The starting design was a 71-residue minibinder, modelled against a bacterial anaerobic ribonucleoside-triphosphate reductase-activating protein, on which it had no well-defined position. All structures and changes in binding described here were computed, not measured.

Target: MRVRLHAIEPYSRANGPGLRTVVWFQGCTLRCPGCYNPGTHEPAGGYEADTEAVTAEILARADGIEGVSISGGEPFQQAEALLELLERLAGSPLSTLVFTGYTLAEIRALPLGPQVLSHVDALVAGPYDRTKQLGRGLLGSANQRLHLLTERHTQGDFHDVPGREVIVHRDGTVTISGIAPWGRE

Starting design: QHPPFLIFSPEQIAGWLYRAGSLAEAEREFAAFLRAHGYSEENARRIARRLLSPEFFRDDPEAARRLRELR

This is the structural model for those sequences.
Amino acid sequence: MRVRLHAIEPYSRANGPGLRTVVWFQGCTLRCPGCYNPGTHEPAGGYEADTEAVTAEILARADGIEGVSISGGEPFQQAEALLELLERLAGSPLSTLVFTGYTLAEIRALPLGPQVLSHVDALVAGPYDRTKQLGRGLLGSANQRLHLLTERHTQGDFHDVPGREVIVHRDGTVTISGIAPWGRE
Amino acid sequence: QHPPFLIFSPEQIAGWLYRAGSLAEAEREFAAFLRAHGYSEENARRIARRLLSPEFFRDDPEAARRLRELR
Repeated sequence: MRVRLHAIEPYSRANGPGLRTVVWFQGCTLRCPGCYNPGTHEPAGGYEADTEAVTAEILARADGIEGVSISGGEPFQQAEALLELLERLAGSPLSTLVFTGYTLAEIRALPLGPQVLSHVDALVAGPYDRTKQLGRGLLGSANQRLHLLTERHTQGDFHDVPGREVIVHRDGTVTISGIAPWGRE
Repeated sequence: QHPPFLIFSPEQIAGWLYRAGSLAEAEREFAAFLRAHGYSEENARRIARRLLSPEFFRDDPEAARRLRELR
């Protein structure tokens, strides 16, 4: 199935517990004030990928990572592709973490929301609001919630997640990721 | 064997500024570290210049100040 992505980071420690592959979806119509990922908003941005090829690459790394984090723009705005990606990862030992601007209640009201949630171990849900900024941790603002949907993770697993990281790839590319701002001033 | 990537905290990168006596020294030391981990000389130099820059430390006033002191 086709999916529009912003980027894939094969290895990250700042986007959930342990070493994870991060998949950033492209496109978001939510208008969160001060969003950390503004480059993911443009629907025509990013590139097209195949969900089967993406999951094959992730599974090839399965012995070296703890899980997959799905973020970006808004993954639930490509809910069919999101569901197929998660279904293809089902049965693997990889944990699944999804970041979304929707609340859990809003997701449960979406046509595919319940099916997607059935494959998710942890969900960071709710719109980012700069006026309620927390300044650190995996949650960007006070109106976001961490939902542990299975017993795969505990609250404690999220305590040691770094706020930001710099990944330097062998080919010379550099990825800077995470939700915590660099310093406070 | 070298890993396909390295992961740094922002504090670890700033450490090259704090340990060096000049910006040129900081860049050489960081590039040498990358080369020791299997990066090409061209990529190691480019990465060091990009990460030891005012743009990278825009939101870290202490590191930005150190960068200006080193020139």

## Round 1: F8L, A36E, L70P

Together, F8L, A36E and L70P were predicted to come out about level with the starting design, which remained the baseline. Leu8, in the binder's strand, formed a backbone hydrogen bond with target Val166, while Glu36 and Pro70 found no lasting partner.

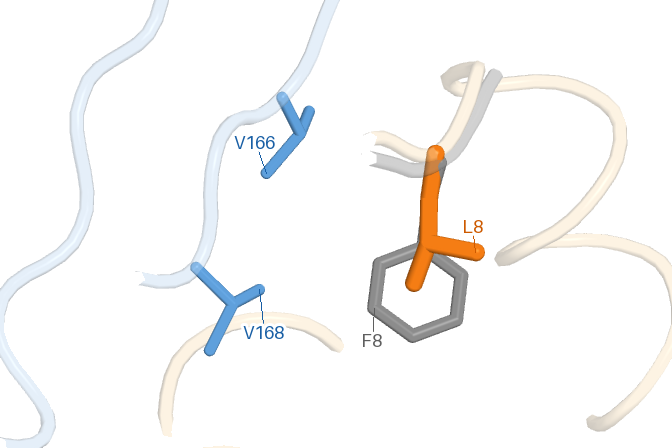
F8L beside target Val166 and Val168, with the old side chain gray, the new one orange and target residues blue. These views use one predicted model apiece and draw its polar contacts as dashes; a bond that most other predictions lack is treated as absent in the text.

## Round 2: F5W, A14E, L70P

The computed effect of F5W, A14E and L70P was strongly favorable, and they became the baseline. Trp5, in the loop before the binder's strand, lay against target Pro10, Tyr11 and the stretch from Ile167 to Arg170. Glu14 and Pro70 made no consistent contact. The broad indole ring plausibly anchored the binder, although this round did not separate the mutations.

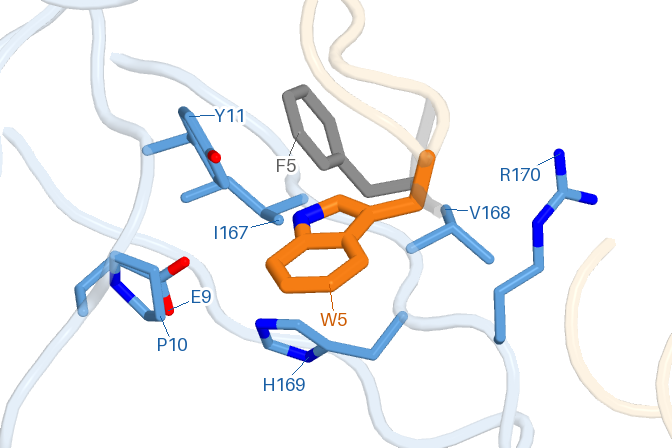
F5W with target Glu9 to Tyr11 and Ile167 to Arg170.

## Round 3: L6Q, F56H, R58K

L6Q, F56H and R58K produced much weaker predicted binding and left the binder's placement uncertain. Leu6 had paired backbones with target Val168, and loop residue Phe56 had rested on target Val166. Making both more polar may have undermined a hydrophobic interface. Lys58 retained the positive charge that Arg58 had held near target Arg164.

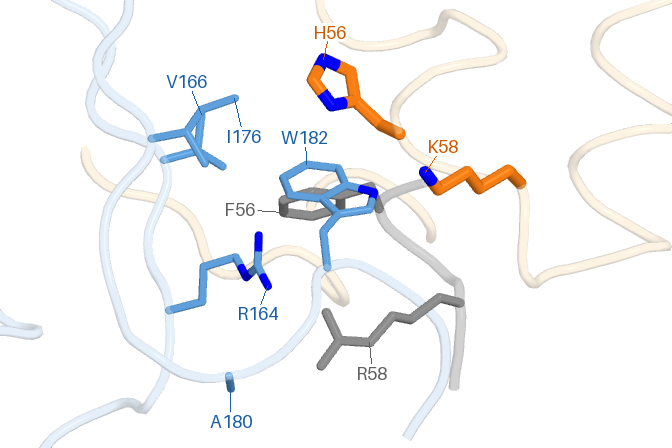
F56H and R58K with target Arg164, Val166, Ile176, Ala180 and Trp182.

## Round 4: N43Q, I47Y

The variant with N43Q and I47Y was modelled as highly detrimental, with no reliable pose. In the binder's third helix, Asn43 had hydrogen-bonded to the backbone of target Asp171, and Ile47 had fitted against target Val168, Gly172 and Val174. Both replacements were larger, so the helix may have had too little room.

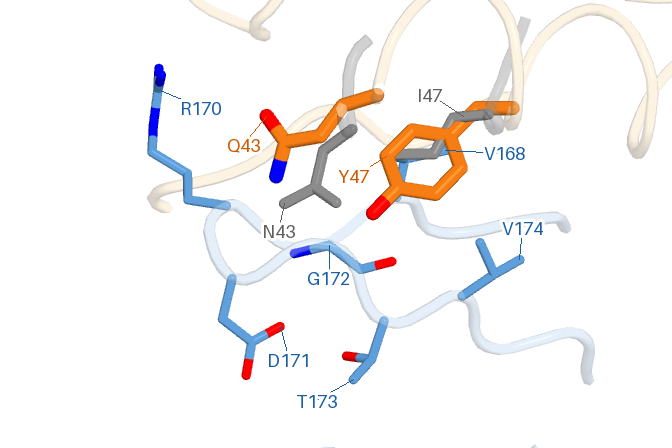
I47Y and N43Q with target Val168 and Arg170 to Val174.

## Round 5: L6K, N43D, R58P

With L6K, N43D and R58P, the prediction fell far behind the baseline and the pose became undefined. Aspartate could not donate Asn43's hydrogen bond to the target backbone, and it brought negative charge near target Asp171. Lys6 added charge to the pairing strand, while Pro58 removed a like charge near target Arg164 but constrained its loop. Any of the three could have contributed.

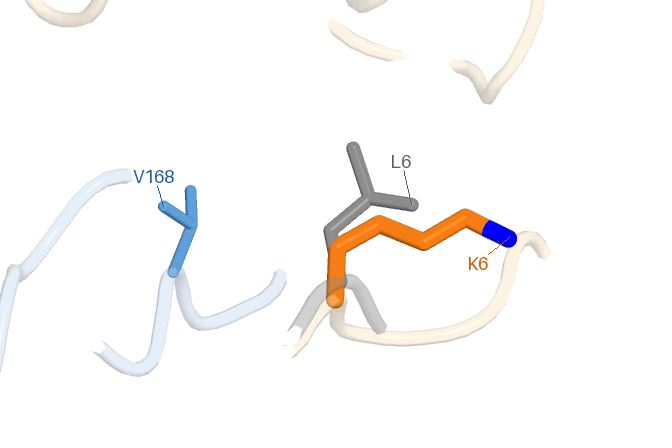
L6K beside target Val168.

## Round 6: W5A

W5A alone had an unfavorable effect on predicted binding. Of the target patch that Trp5 had covered, Ala5 reached only His169, and binder Pro4 lost its backbone hydrogen bond to target Arg170. Binder Tyr39 picked up contact with His169, apparently too little to replace the ring.

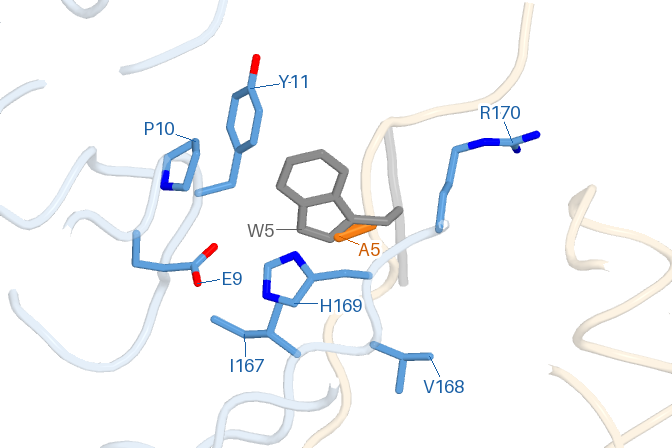
W5A with target Glu9 to Tyr11 and Ile167 to Arg170.

## Round 7: P4H, L6A, R50S

Combining P4H, L6A and R50S gave far weaker computed binding, without a settled pose. Pro4 had lain against target Tyr11 and bonded through its backbone to target Arg170, whereas Arg50 had only grazed target Val174. Losing proline's rigidity and leucine's strand preference may have loosened the segment that paired with the target.

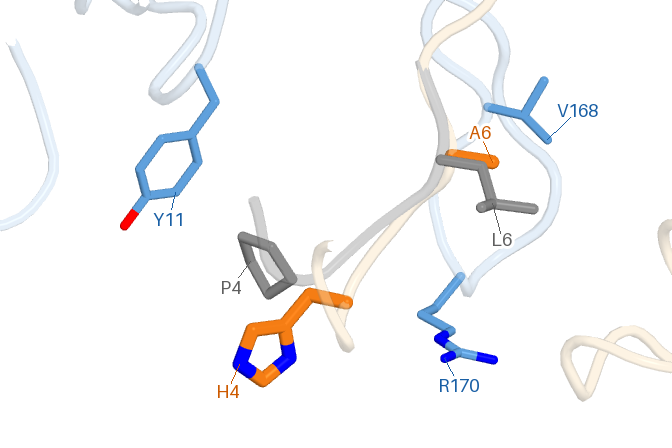
L6A and P4H with target Tyr11, Val168 and Arg170.

## Round 8: F8L

On its own, F8L was predicted to be beneficial and joined the baseline. Leu8 kept the backbone hydrogen bond to target Val166 but gave up Phe8's contact with target Val168. Binder Ile47 also left Val168, and binder Asp59 met target Pro181. These contacts did not clearly explain the gain. The same mutation had brought no net benefit in round 1, with different partners and without Trp5.

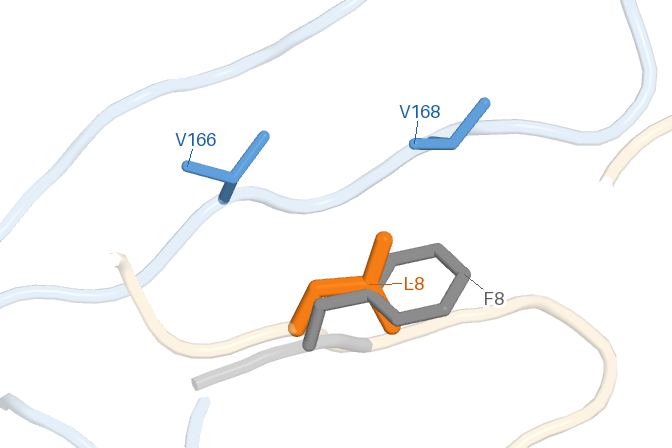
F8L with target Val166 and Val168.

## Round 9: R50F

R50F came out roughly even with the baseline in the prediction and was not kept. Arg50, in the third helix, had merely brushed target Val174 and Ile176, and Phe50 engaged neither steadily. Binder Phe56 gained a backbone hydrogen bond to target Trp182, while binder Asp59 left target Pro181. The position appeared peripheral.

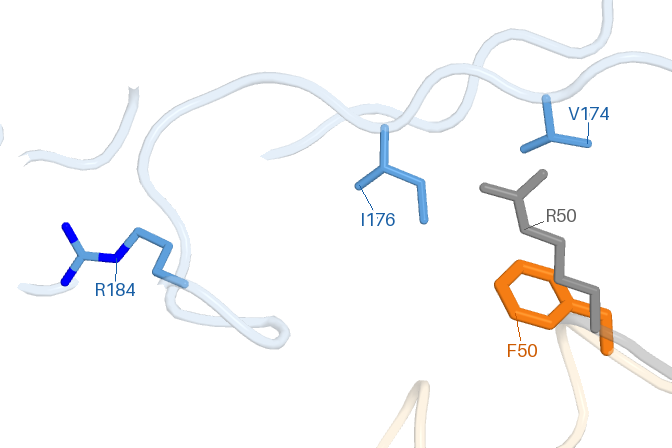
R50F with target Val174, Ile176 and Arg184.

## Round 10: E14D, E69R

The modelled effect of E14D with E69R was favorable, and both were carried forward. Glu14, in the first helix, had lacked a stable partner. In a shifted pose, the shorter Asp14 lay against target Trp182 and Arg184, hydrogen-bonding to the first and forming a salt bridge with the second. Position 69 had no steady contact before or after, which made Asp14 the likelier cause, though it was not isolated. The shift cost the contacts of binder Trp5, Phe56 and Asp59 with target Arg170, Val166 and Pro181, respectively.

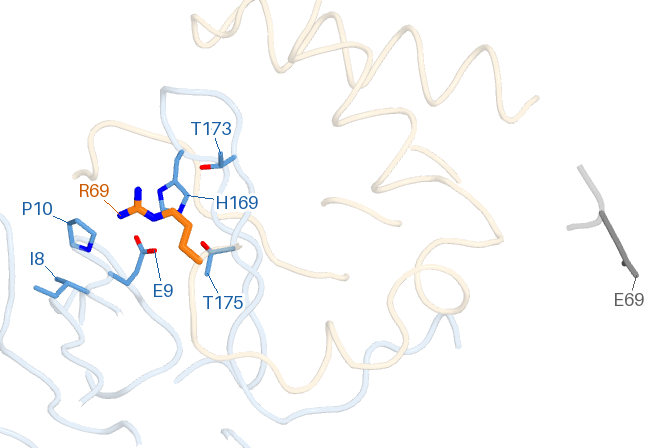
E69R with target Ile8 to Pro10, His169, Thr173 and Thr175, the old binder laid onto the new pose.

## Round 11: P3L, W5F, F57Y

P3L, W5F and F57Y led to much weaker predicted binding and moved the binder. Leu3 traded Pro3's packing on target Tyr11 and Leu19 for a backbone hydrogen bond to target Arg170. Phe5 held only Tyr11 from tryptophan's patch, and Tyr57 lost Phe57's contact with target Trp182 and Glu185. Binder Gln1, Pro4 and Asp14 also shed contacts, so the substitutions seemed to disturb both ends of the interface.

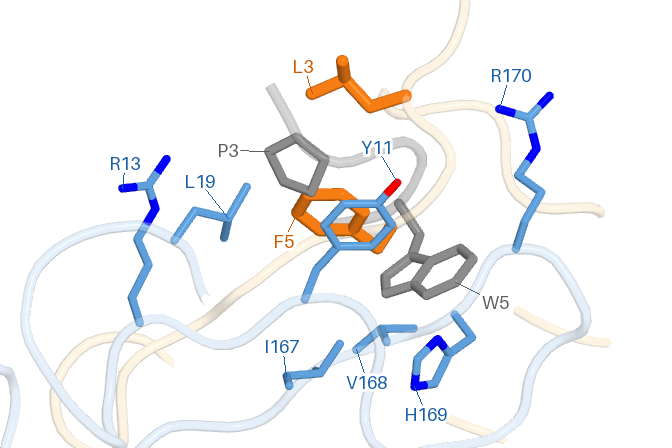
W5F and P3L with target Tyr11, Arg13, Leu19 and Ile167 to Arg170.

## Round 12: S9N, F56Q

The computed verdict on S9N with F56Q was detrimental. Position 9 only skimmed target Arg164 in either form. Phe56 had sat on target Ile176 and Trp182, but Gln56 held neither, and the pose moved. A polar amide was probably a poor match for that hydrophobic surface.

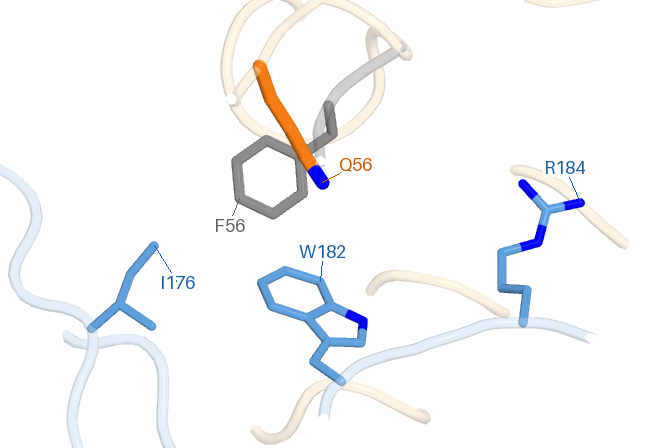
F56Q with target Ile176, Trp182 and Arg184.

## Round 13: W5F, D14A, I47T

W5F, D14A and I47T were predicted to finish well behind the baseline, by a large margin and with no dependable pose. All three shrank interface side chains: the ring on target Pro10, Tyr11, Val168 and His169, the carboxylate at target Trp182 and Arg184, and the hydrophobic group on target Gly172 and Val174.

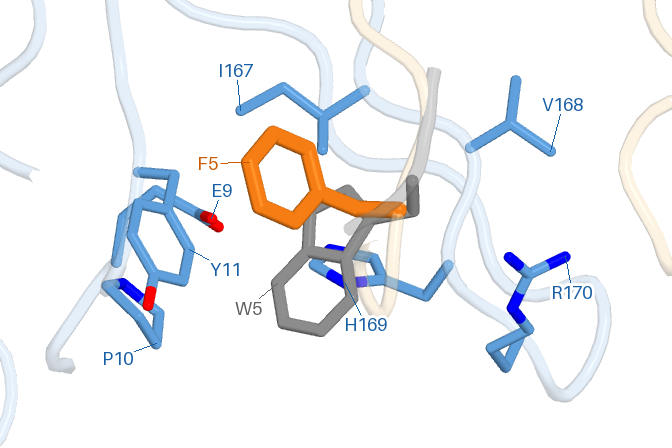
W5F with target Glu9 to Tyr11 and Ile167 to Arg170.

## Round 14: P10M

P10M had an unfavorable computed effect. Pro10, in the binder's first helix, had touched target Arg164 and Trp182, while Met10 kept only Arg164. As the pose shifted, binder Ile13 left Trp182, and binder Asp14 lost its hydrogen bond to Trp182 and its packing on target Arg184. Compact, rigid proline may have positioned the helix for those contacts.

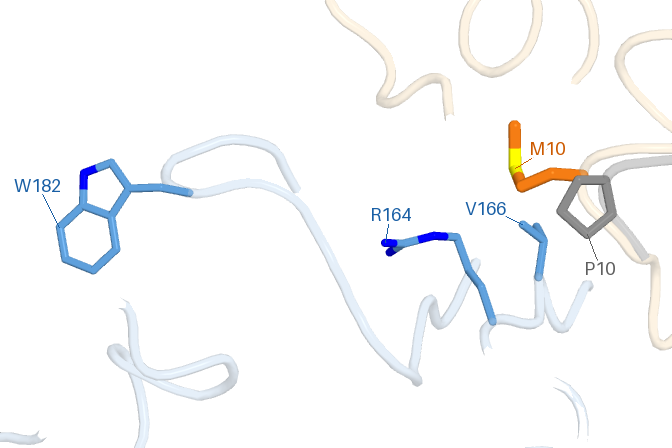
P10M with target Arg164, Val166 and Trp182.

## Round 15: D14A, I47T

D14A with I47T yielded far weaker modelled binding. Ala14 lost all of aspartate's contacts with target Trp182 and Arg184. Thr47 exchanged packing on target Gly172 and Val174 for contact with target Val168 and a hydrogen bond to the Gly172 backbone. Binder Arg46 lost its own bond there, and binder Ile13 left Trp182. Unlike in round 13, a pose survived, though shifted, suggesting that Trp5 held the binder in place better than phenylalanine.

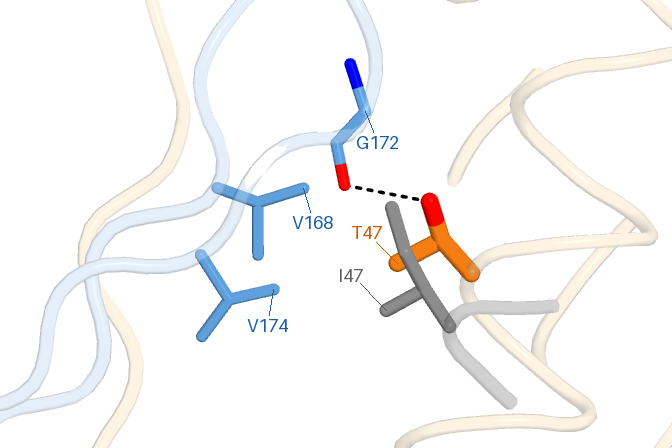
I47T with target Val168, Gly172 and Val174.

## Round 16: P3W, P10Y, F57V

The P3W, P10Y and F57V variant was predicted to be severely detrimental. Trp3 kept target Leu19 but lost Tyr11, Tyr10 swapped target Trp182 for Val166, and Val57 reached neither Trp182 nor Glu185. In the altered pose, binder Ile13 lost its packing and Asp14 its hydrogen bond at Trp182, as with Met10. Larger residues at position 10 seemed to displace the helix.

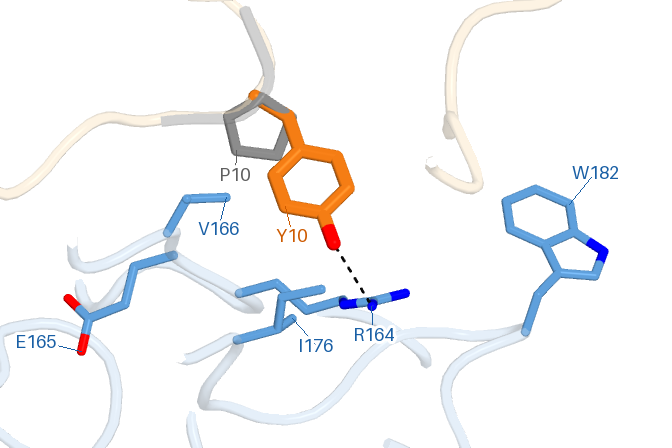
P10Y with target Arg164 to Val166, Ile176 and Trp182.

## The resulting design

The best design was the round 10 baseline, which differed from the start by F5W, F8L, A14D, E69R and L70P. It had a confidently modelled interface and far better predicted binding than the start.

Final design: QHPPWLILSPEQIDGWLYRAGSLAEAEREFAAFLRAHGYSEENARRIARRLLSPEFFRDDPEAARRLRRPR

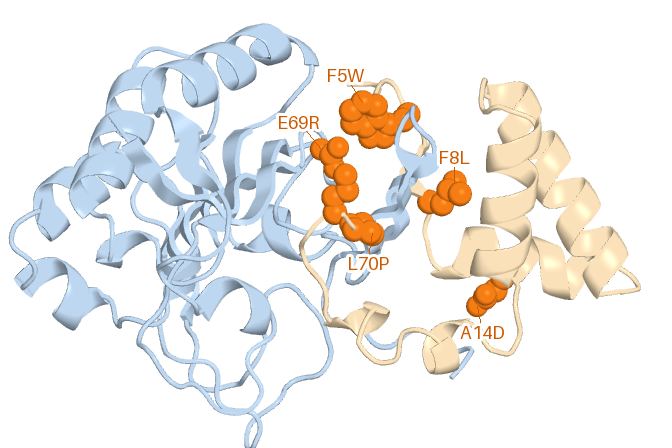
The final complex, with the target pale blue, the binder pale orange and side chains that differ from the start as orange spheres.

## What the target wants

The predictions favored a binder strand paired with the target's, through backbone bonds from Leu6 to target Val168 and from Leu8 to target Val166. Leucine outperformed phenylalanine at position 8 once the pose was established. Just before the strand, they favored a large aromatic, Trp5, over target Pro10, Tyr11, Val168 and His169, with Pro3 and Pro4 against Tyr11.

Around target Trp182, the preferred arrangement was compact Pro10, hydrophobic Ile13, aromatic Phe56 and Phe57, and a short acid, Asp14, that also reached target Arg184. At the target's turn around Gly172, the best models had hydrogen-bond donors, Asn43 and Arg46, beside hydrophobic Ile47.

The predictions argued against shrinking position 5 or enlarging position 10. They also disfavored replacing Leu6, Asn43, Ile47, Phe57 or the prolines at 3 and 4, making Phe56 polar, and removing Asp14's charge, although those changes were tested only in combinations.